Researcher: The target is a DUF6894 domain-containing protein from Bradyrhizobium sp.: MPRYFFNVYHDRALIDDEGEELPDKHTAWKEATMTTGQMLQSMDGSFLPGTEWRLEVTDEFANPLYVIHVIAEKPR

The starting antibody Fv is: VH: QVQLQQPGSELVRPGASVKLSCKASGYLFIKYKFHWVKQRPGQGLEWIGNIYTTNGNTNYNEKFKRKATLTVDTSSNTAYMELSSLTSEDSAVYFCTVSGSQYWGQGTSVTVSS VL: DVVMTQTPLSLPVSLGDQASISCRSSQSLSPEAVFLYFHWYLQKPGQSPKLLIYKISNRASGVPDRFSGSGSGTDFTLKISRVEAEDLGVYFCSQRFDYLPTFGGGTKLEIK

Folding the sequences together gives this model.
Amino acid sequence: MPRYFFNVYHDRALIDDEGEELPDKHTAWKEATMTTGQMLQSMDGSFLPGTEWRLEVTDEFANPLYVIHVIAEKPR
Amino acid sequence: QVQLQQPGSELVRPGASVKLSCKASGYLFIKYKFHWVKQRPGQGLEWIGNIYTTNGNTNYNEKFKRKATLTVDTSSNTAYMELSSLTSEDSAVYFCTVSGSQYWGQGTSVTVSS
Amino acid sequence: DVVMTQTPLSLPVSLGDQASISCRSSQSLSPEAVFLYFHWYLQKPGQSPKLLIYKISNRASGVPDRFSGSGSGTDFTLKISRVEAEDLGVYFCSQRFDYLPTFGGGTKLEIK
Repeated sequence: MPRYFFNVYHDRALIDDEGEELPDKHTAWKEATMTTGQMLQSMDGSFLPGTEWRLEVTDEFANPLYVIHVIAEKPR
Repeated sequence: QVQLQQPGSELVRPGASVKLSCKASGYLFIKYKFHWVKQRPGQGLEWIGNIYTTNGNTNYNEKFKRKATLTVDTSSNTAYMELSSLTSEDSAVYFCTVSGSQYWGQGTSVTVSS
Repeated sequence: DVVMTQTPLSLPVSLGDQASISCRSSQSLSPEAVFLYFHWYLQKPGQSPKLLIYKISNRASGVPDRFSGSGSGTDFTLKISRVEAEDLGVYFCSQRFDYLPTFGGGTKLEIK
């Protein structure tokens, strides 16, 4: 079963050094979207305008598969 | 699927050492990080440490730093844990696990008996 | 160390009942660490632990939909909507957001 890695970048890098075996990349994408939603909800206002948050999904060969960028802006 | 094979039991004397094995069968042994977990009878689980198969680097729970030594043999796809200076408190089931603890061996029951 | 405290320690039920198991951490788990490595395991007598719920709420392969997980911060819950005989055993929570994995003390689900 393929292994996928979920790296998070915000105020620091959280590198996934364990990974998770999932049946396919579609399942890895679902996991990435669920993780992004949970992360934003749990930040409790610490995700400030003018910053970005990024989740990167790679396969076990370090090939990037998906990237989710969350960018907060304060309009003028 | 990953399978982790561990011997069923070891009977050892106090003060001795024992070397436990965990043989992986599966397609990407080099990508594994092996964890070891202790369970005394009727009690919970304690993480002992892990070892990276790529470079042999280890991380230990401070409680076990002077008790356990982790190694790997990539040619045989086997992880090892050596427990030293055995006492009755070391009598337990010892599991190996990989993949974020998704795959577990069946455990080795170590009995330290005088 | 992050201490994981499970309640109850023993949960007697009748088949078909709902069951709820609580796990509380001694420190608030960061959102990044919690979503990656907070899991529930089921251990049946004489067997190794088996992964049940990973990353708080995701069912492992082959786990029936009567199992659900939730929680955040310090408080996490595993629920079983209708207990079946195959669900009996000891349930453990675990966390690893800080490179030192710790486990809850376990909750024994048993027929009363």

Which site are we considering?

Modeller: A surface spanning the target's loop around L14 to E21, the helix from E31 to M43 and nearby strands. Binder residues carry VH or VL, numbered sequentially along each chain; the rest are the target's. All structures and outcomes here are predictions, and experiments might disagree. The starting Fv has no reliable docked position.

Researcher: Suppose we introduce VH Y103M + VL S30G. What happens to binding?

Modeller: Probably little change. Neither version docks convincingly, so the parent sequence stays.

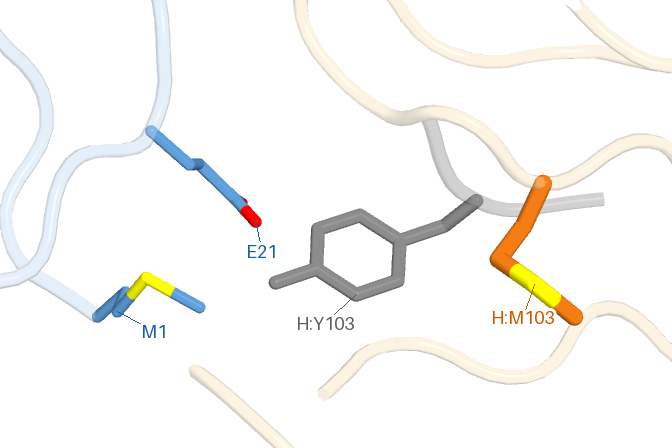
VH Y103M near target M1 and E21, with the old side chain gray, the new orange and target residues blue. Each close-up shows one of several predicted models, with close polar atoms joined by dashes; the text counts only contacts that most of the models share.

Researcher: Does VH S99L leave affinity intact?

Modeller: No, predicted affinity drops. This CDR-H3 mutant also lacks a dependable pose, so contacts cannot explain why.

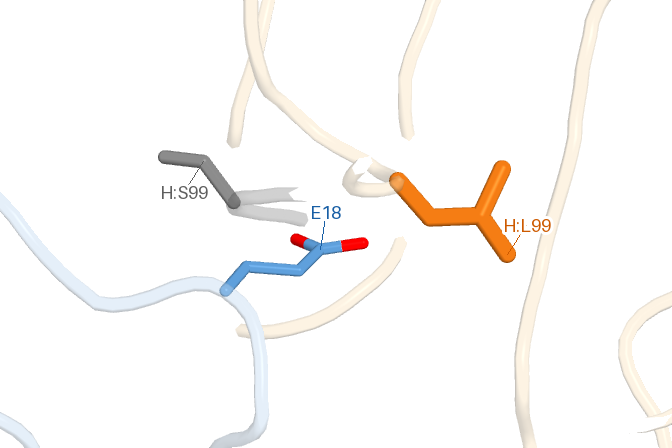
VH S99L near target E18, with the old binder laid onto the new pose.

Researcher: Which way does binding move with VH Y52K + VL Y54N + VL K55R?

Modeller: Downward, by prediction. Docking remains uncertain, and no single substitution can be blamed. None is kept.

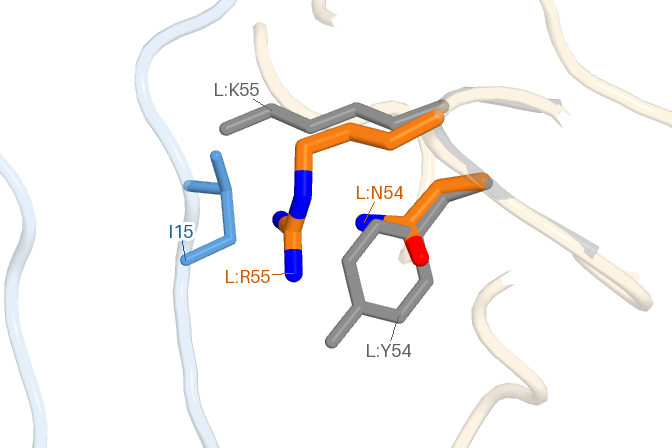
VL K55R and VL Y54N near target I15, with the old binder laid onto the new pose.

Researcher: Briefly, what is the expected effect of VH H35K + VL P31W + VL R96N?

Modeller: Essentially none is expected. Altering these three loops still yields no trustworthy pose, and the parent sequence stands.

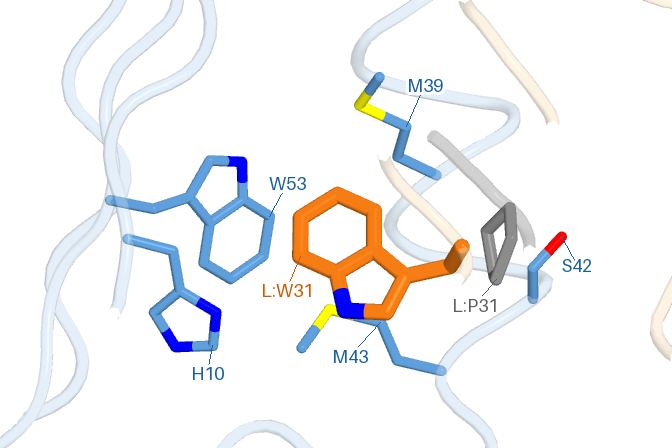
VL P31W near target H10, M39, S42, M43 and W53.

Researcher: Is binding enhanced by VL S57R?

Modeller: Yes, in the model, and a credible pose appears. The CDR-L2 arginine lies against helix residues M34 and Q38, hydrogen-bonding to the M34 backbone and to Q38. Its reach and hydrogen-bond donors plausibly provide an anchor that serine cannot. This becomes the parent sequence.

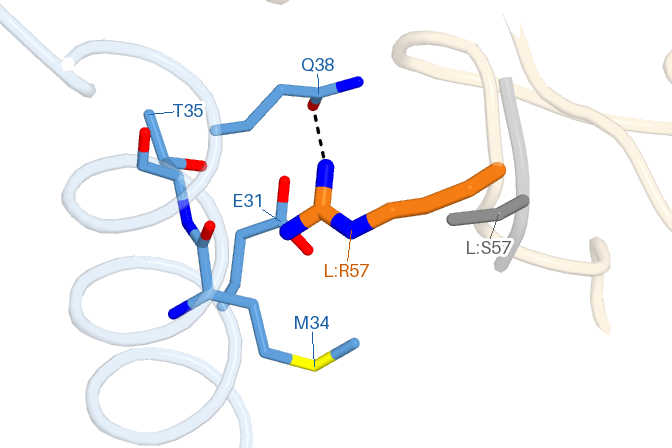
VL S57R near target E31, M34, T35 and Q38.

Researcher: Suppose we make VL K55E + VL I56G. What follows?

Modeller: Binding would probably weaken sharply, and the pose becomes unreliable. In the parent sequence, VL K55 forms salt bridges with E20 and E31, while VL I56 rests on Q38. Glutamate likely repels those acids and glycine removes packing, though their shares are unknown. We keep neither.

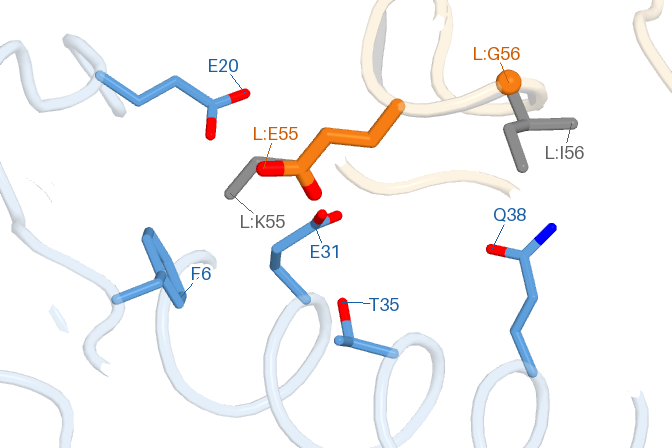
VL K55E and VL I56G, laid onto the earlier pose, near target F6, E20, E31, T35 and Q38.

Researcher: Does affinity survive VL F35N?

Modeller: No, computed affinity falls, so it is set aside. The CDR-L1 phenylalanine covers T35, Q38 and M39, and with the smaller, polar asparagine, docking turns uncertain. This parent sequence seems to depend on that packing.

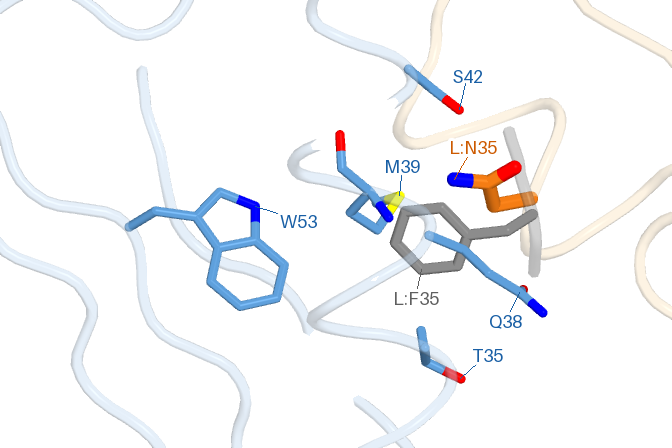
VL F35N near target T35, Q38, M39, S42 and W53.

Researcher: What is the direction for VL F35N + VL N58R?

Modeller: Upward: predicted binding improves, and both are carried forward. VL N58 only hydrogen-bonds to E31, whereas arginine forms a salt bridge there, packs against M34 and hydrogen-bonds to its backbone, T35 and Q38. VL N35 now hydrogen-bonds to Q38 and S42 while touching Q38 and M39. Since VL F35N fares worse alone, the arginine apparently secures the helix enough to accommodate it.

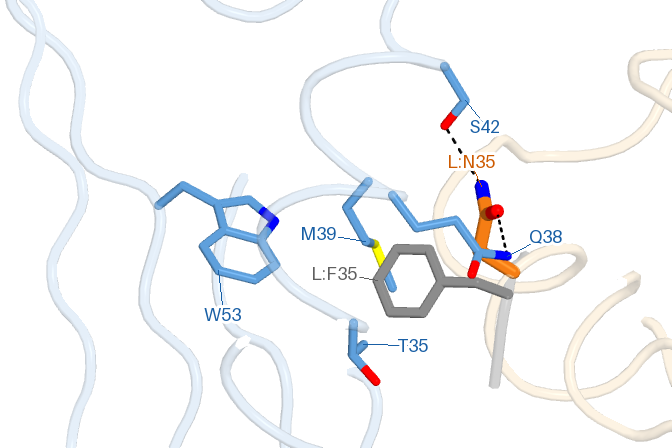
VL F35N near target T35, Q38, M39, S42 and W53.

Researcher: What should I expect from VH T54A?

Modeller: No real effect on predicted binding. Neither residue at this CDR-H2 position touches the target consistently, although neighbouring contacts shift. The parent sequence stays.

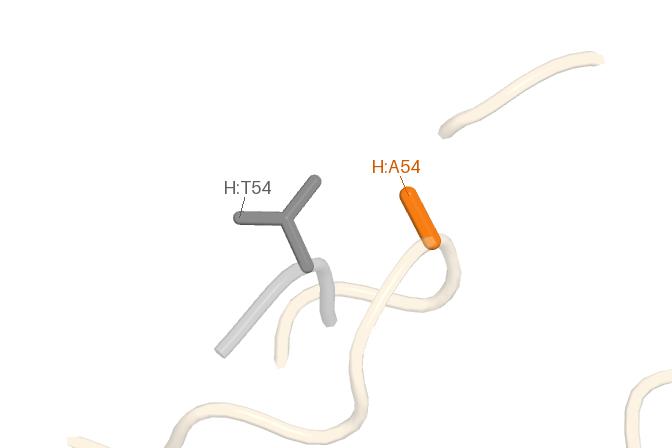
VH T54A, with no target residue close enough to draw.

Researcher: Does VH T54A + VL A33E + VL Y37W enhance binding?

Modeller: Yes, the prediction improves, giving a new parent sequence. In CDR-L1, VL A33 only grazes L14, while glutamate packs against it and pairs with R12. VL Y37 brushes I15 and D16, while the larger tryptophan settles on hydrophobic L14 and I15. VH T54A is neutral alone, so the VL pair probably drives the gain.

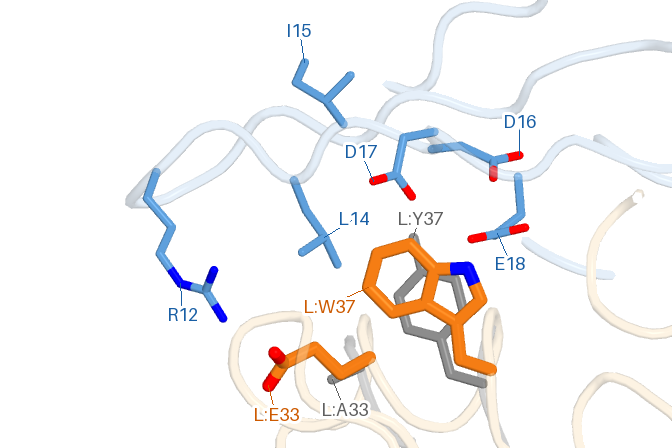
VL Y37W and VL A33E near target R12 and L14 through E18.

Researcher: Suppose we try VH Y32R + VH G100T + VL R58I. How does it fare?

Modeller: Binding would likely weaken greatly, with a different pose. VH residue 32 leaves R3 and E21 for L14, and VH residue 100 trades a backbone hydrogen bond to E18 for packing on I15 and D17. Isoleucine loses the grip of VL R58 on the helix, a plausible but unisolated cause. All are dropped.

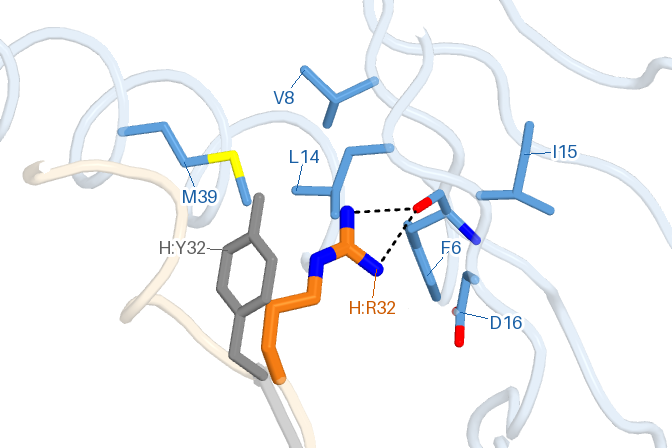
VH Y32R near target F6, V8, L14, I15, D16 and M39, with the old binder laid onto the new pose.

Researcher: Is affinity preserved with VL Y99L?

Modeller: No, modelled affinity declines. The CDR-L3 tyrosine hydrogen-bonds to the I15 backbone and lies against D17. Leucine has no hydroxyl and hardly reaches D17, which likely explains the loss. Tyrosine stays.

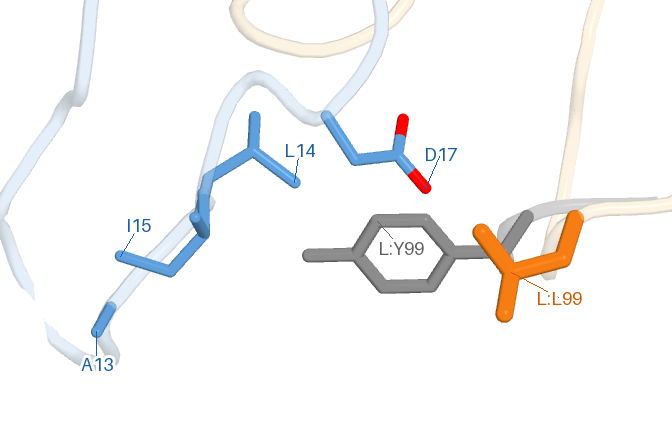
VL Y99L near target A13, L14, I15 and D17.

Researcher: Which direction does VH G100K + VH Y103R + VL L36I take binding?

Modeller: Steeply downward in the prediction, so none is kept. The lysine adds salt bridges to D16 and E20, and the arginine turns a hydrogen bond with E21 into another. But VL L36 packs against L14 and M39, whereas isoleucine merely skims L14, and nearby CDR-L1 packing is lost too. That may outweigh the charge pairs, or replacing glycine may strain CDR-H3.

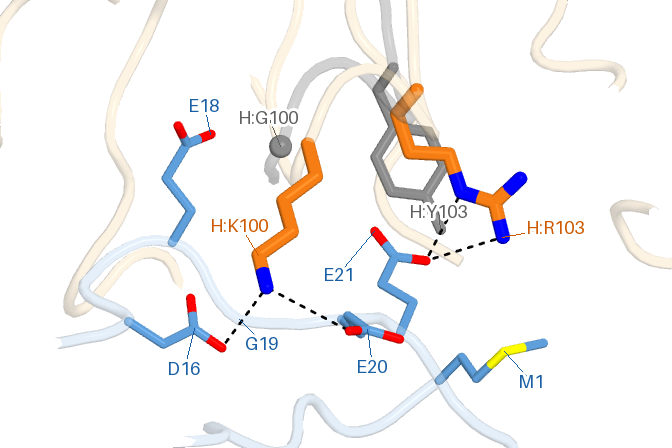
VH G100K and VH Y103R near target M1, D16 and E18 through E21.

Researcher: In short, what does VL P31I do?

Modeller: It is expected to change little. Proline and isoleucine both sit against S42 and M43, suggesting either nonpolar side chain serves. Proline stays.

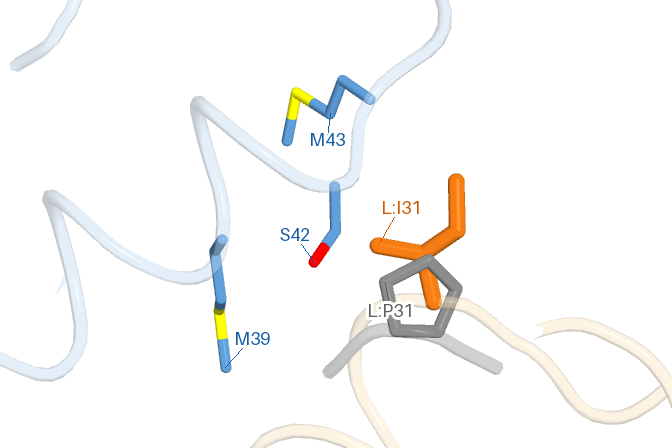
VL P31I near target M39, S42 and M43.

Researcher: Is binding enhanced by VH Q102E?

Modeller: Yes, computed binding strengthens, and we keep it. The CDR-H3 glutamine hydrogen-bonds to the E21 backbone, while glutamate forms a salt bridge with R3. Matching this positive spot on an acidic surface probably helps, though other contacts also rearrange.

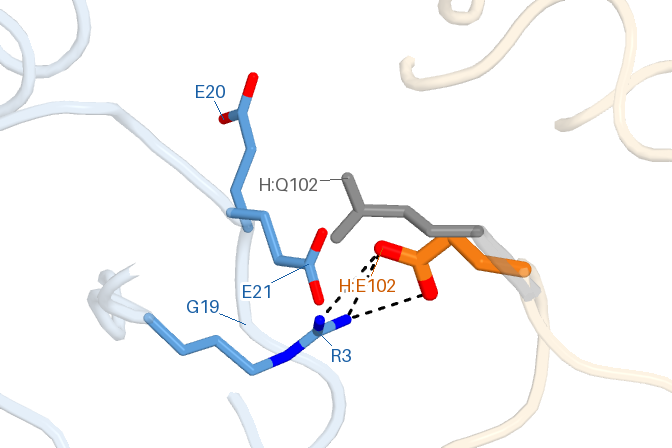
VH Q102E near target R3, G19, E20 and E21.

Researcher: Which design is best overall?

Modeller: That mutant, carrying VH T54A + VH Q102E + VL A33E + VL F35N + VL Y37W + VL S57R + VL N58R. It docks confidently and is predicted to bind far better than the start: VH: QVQLQQPGSELVRPGASVKLSCKASGYLFIKYKFHWVKQRPGQGLEWIGNIYTANGNTNYNEKFKRKATLTVDTSSNTAYMELSSLTSEDSAVYFCTVSGSEYWGQGTSVTVSS VL: DVVMTQTPLSLPVSLGDQASISCRSSQSLSPEEVNLWFHWYLQKPGQSPKLLIYKIRRRASGVPDRFSGSGSGTDFTLKISRVEAEDLGVYFCSQRFDYLPTFGGGTKLEIK

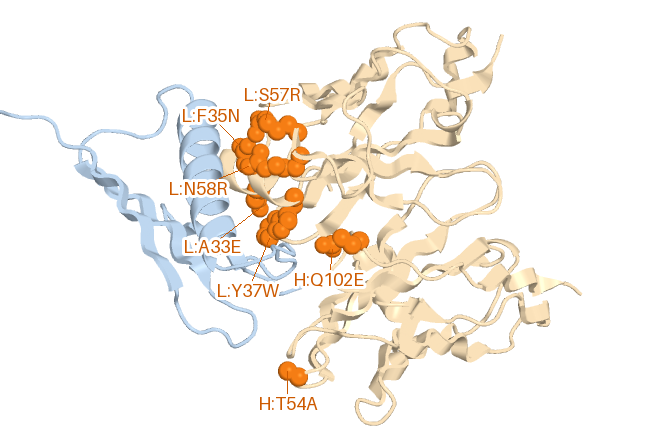
The final complex, with the target pale blue, the binder pale orange and side chains differing from the start as orange spheres.

Researcher: What does this target want from a binder?

Modeller: The predictions favor long, positive side chains in CDR-L2: VL K55 between E20 and E31, VL R57 on Q38, and VL R58 bridging E31 and Q38. In CDR-L1, they favor hydrophobic packing from VL L36 and VL W37 over L14, I15 and M39, with VL N35 suitable when VL R58 accompanies it. VL E33 retains its L14 packing in the final model, though not its R12 salt bridge.

The acidic loop is met by VL R96 and VH K33, with VL Y99 hydrogen-bonding to the I15 backbone. R3 suits an acid, VH E102, and VH F29 and VH I30 add packing around F5 and F61.

The predictions argue against an acid facing E20 and E31, stripping away the helix anchors or the VL Y99 ring and hydroxyl, and assuming that extra salt bridges will make up for lost packing.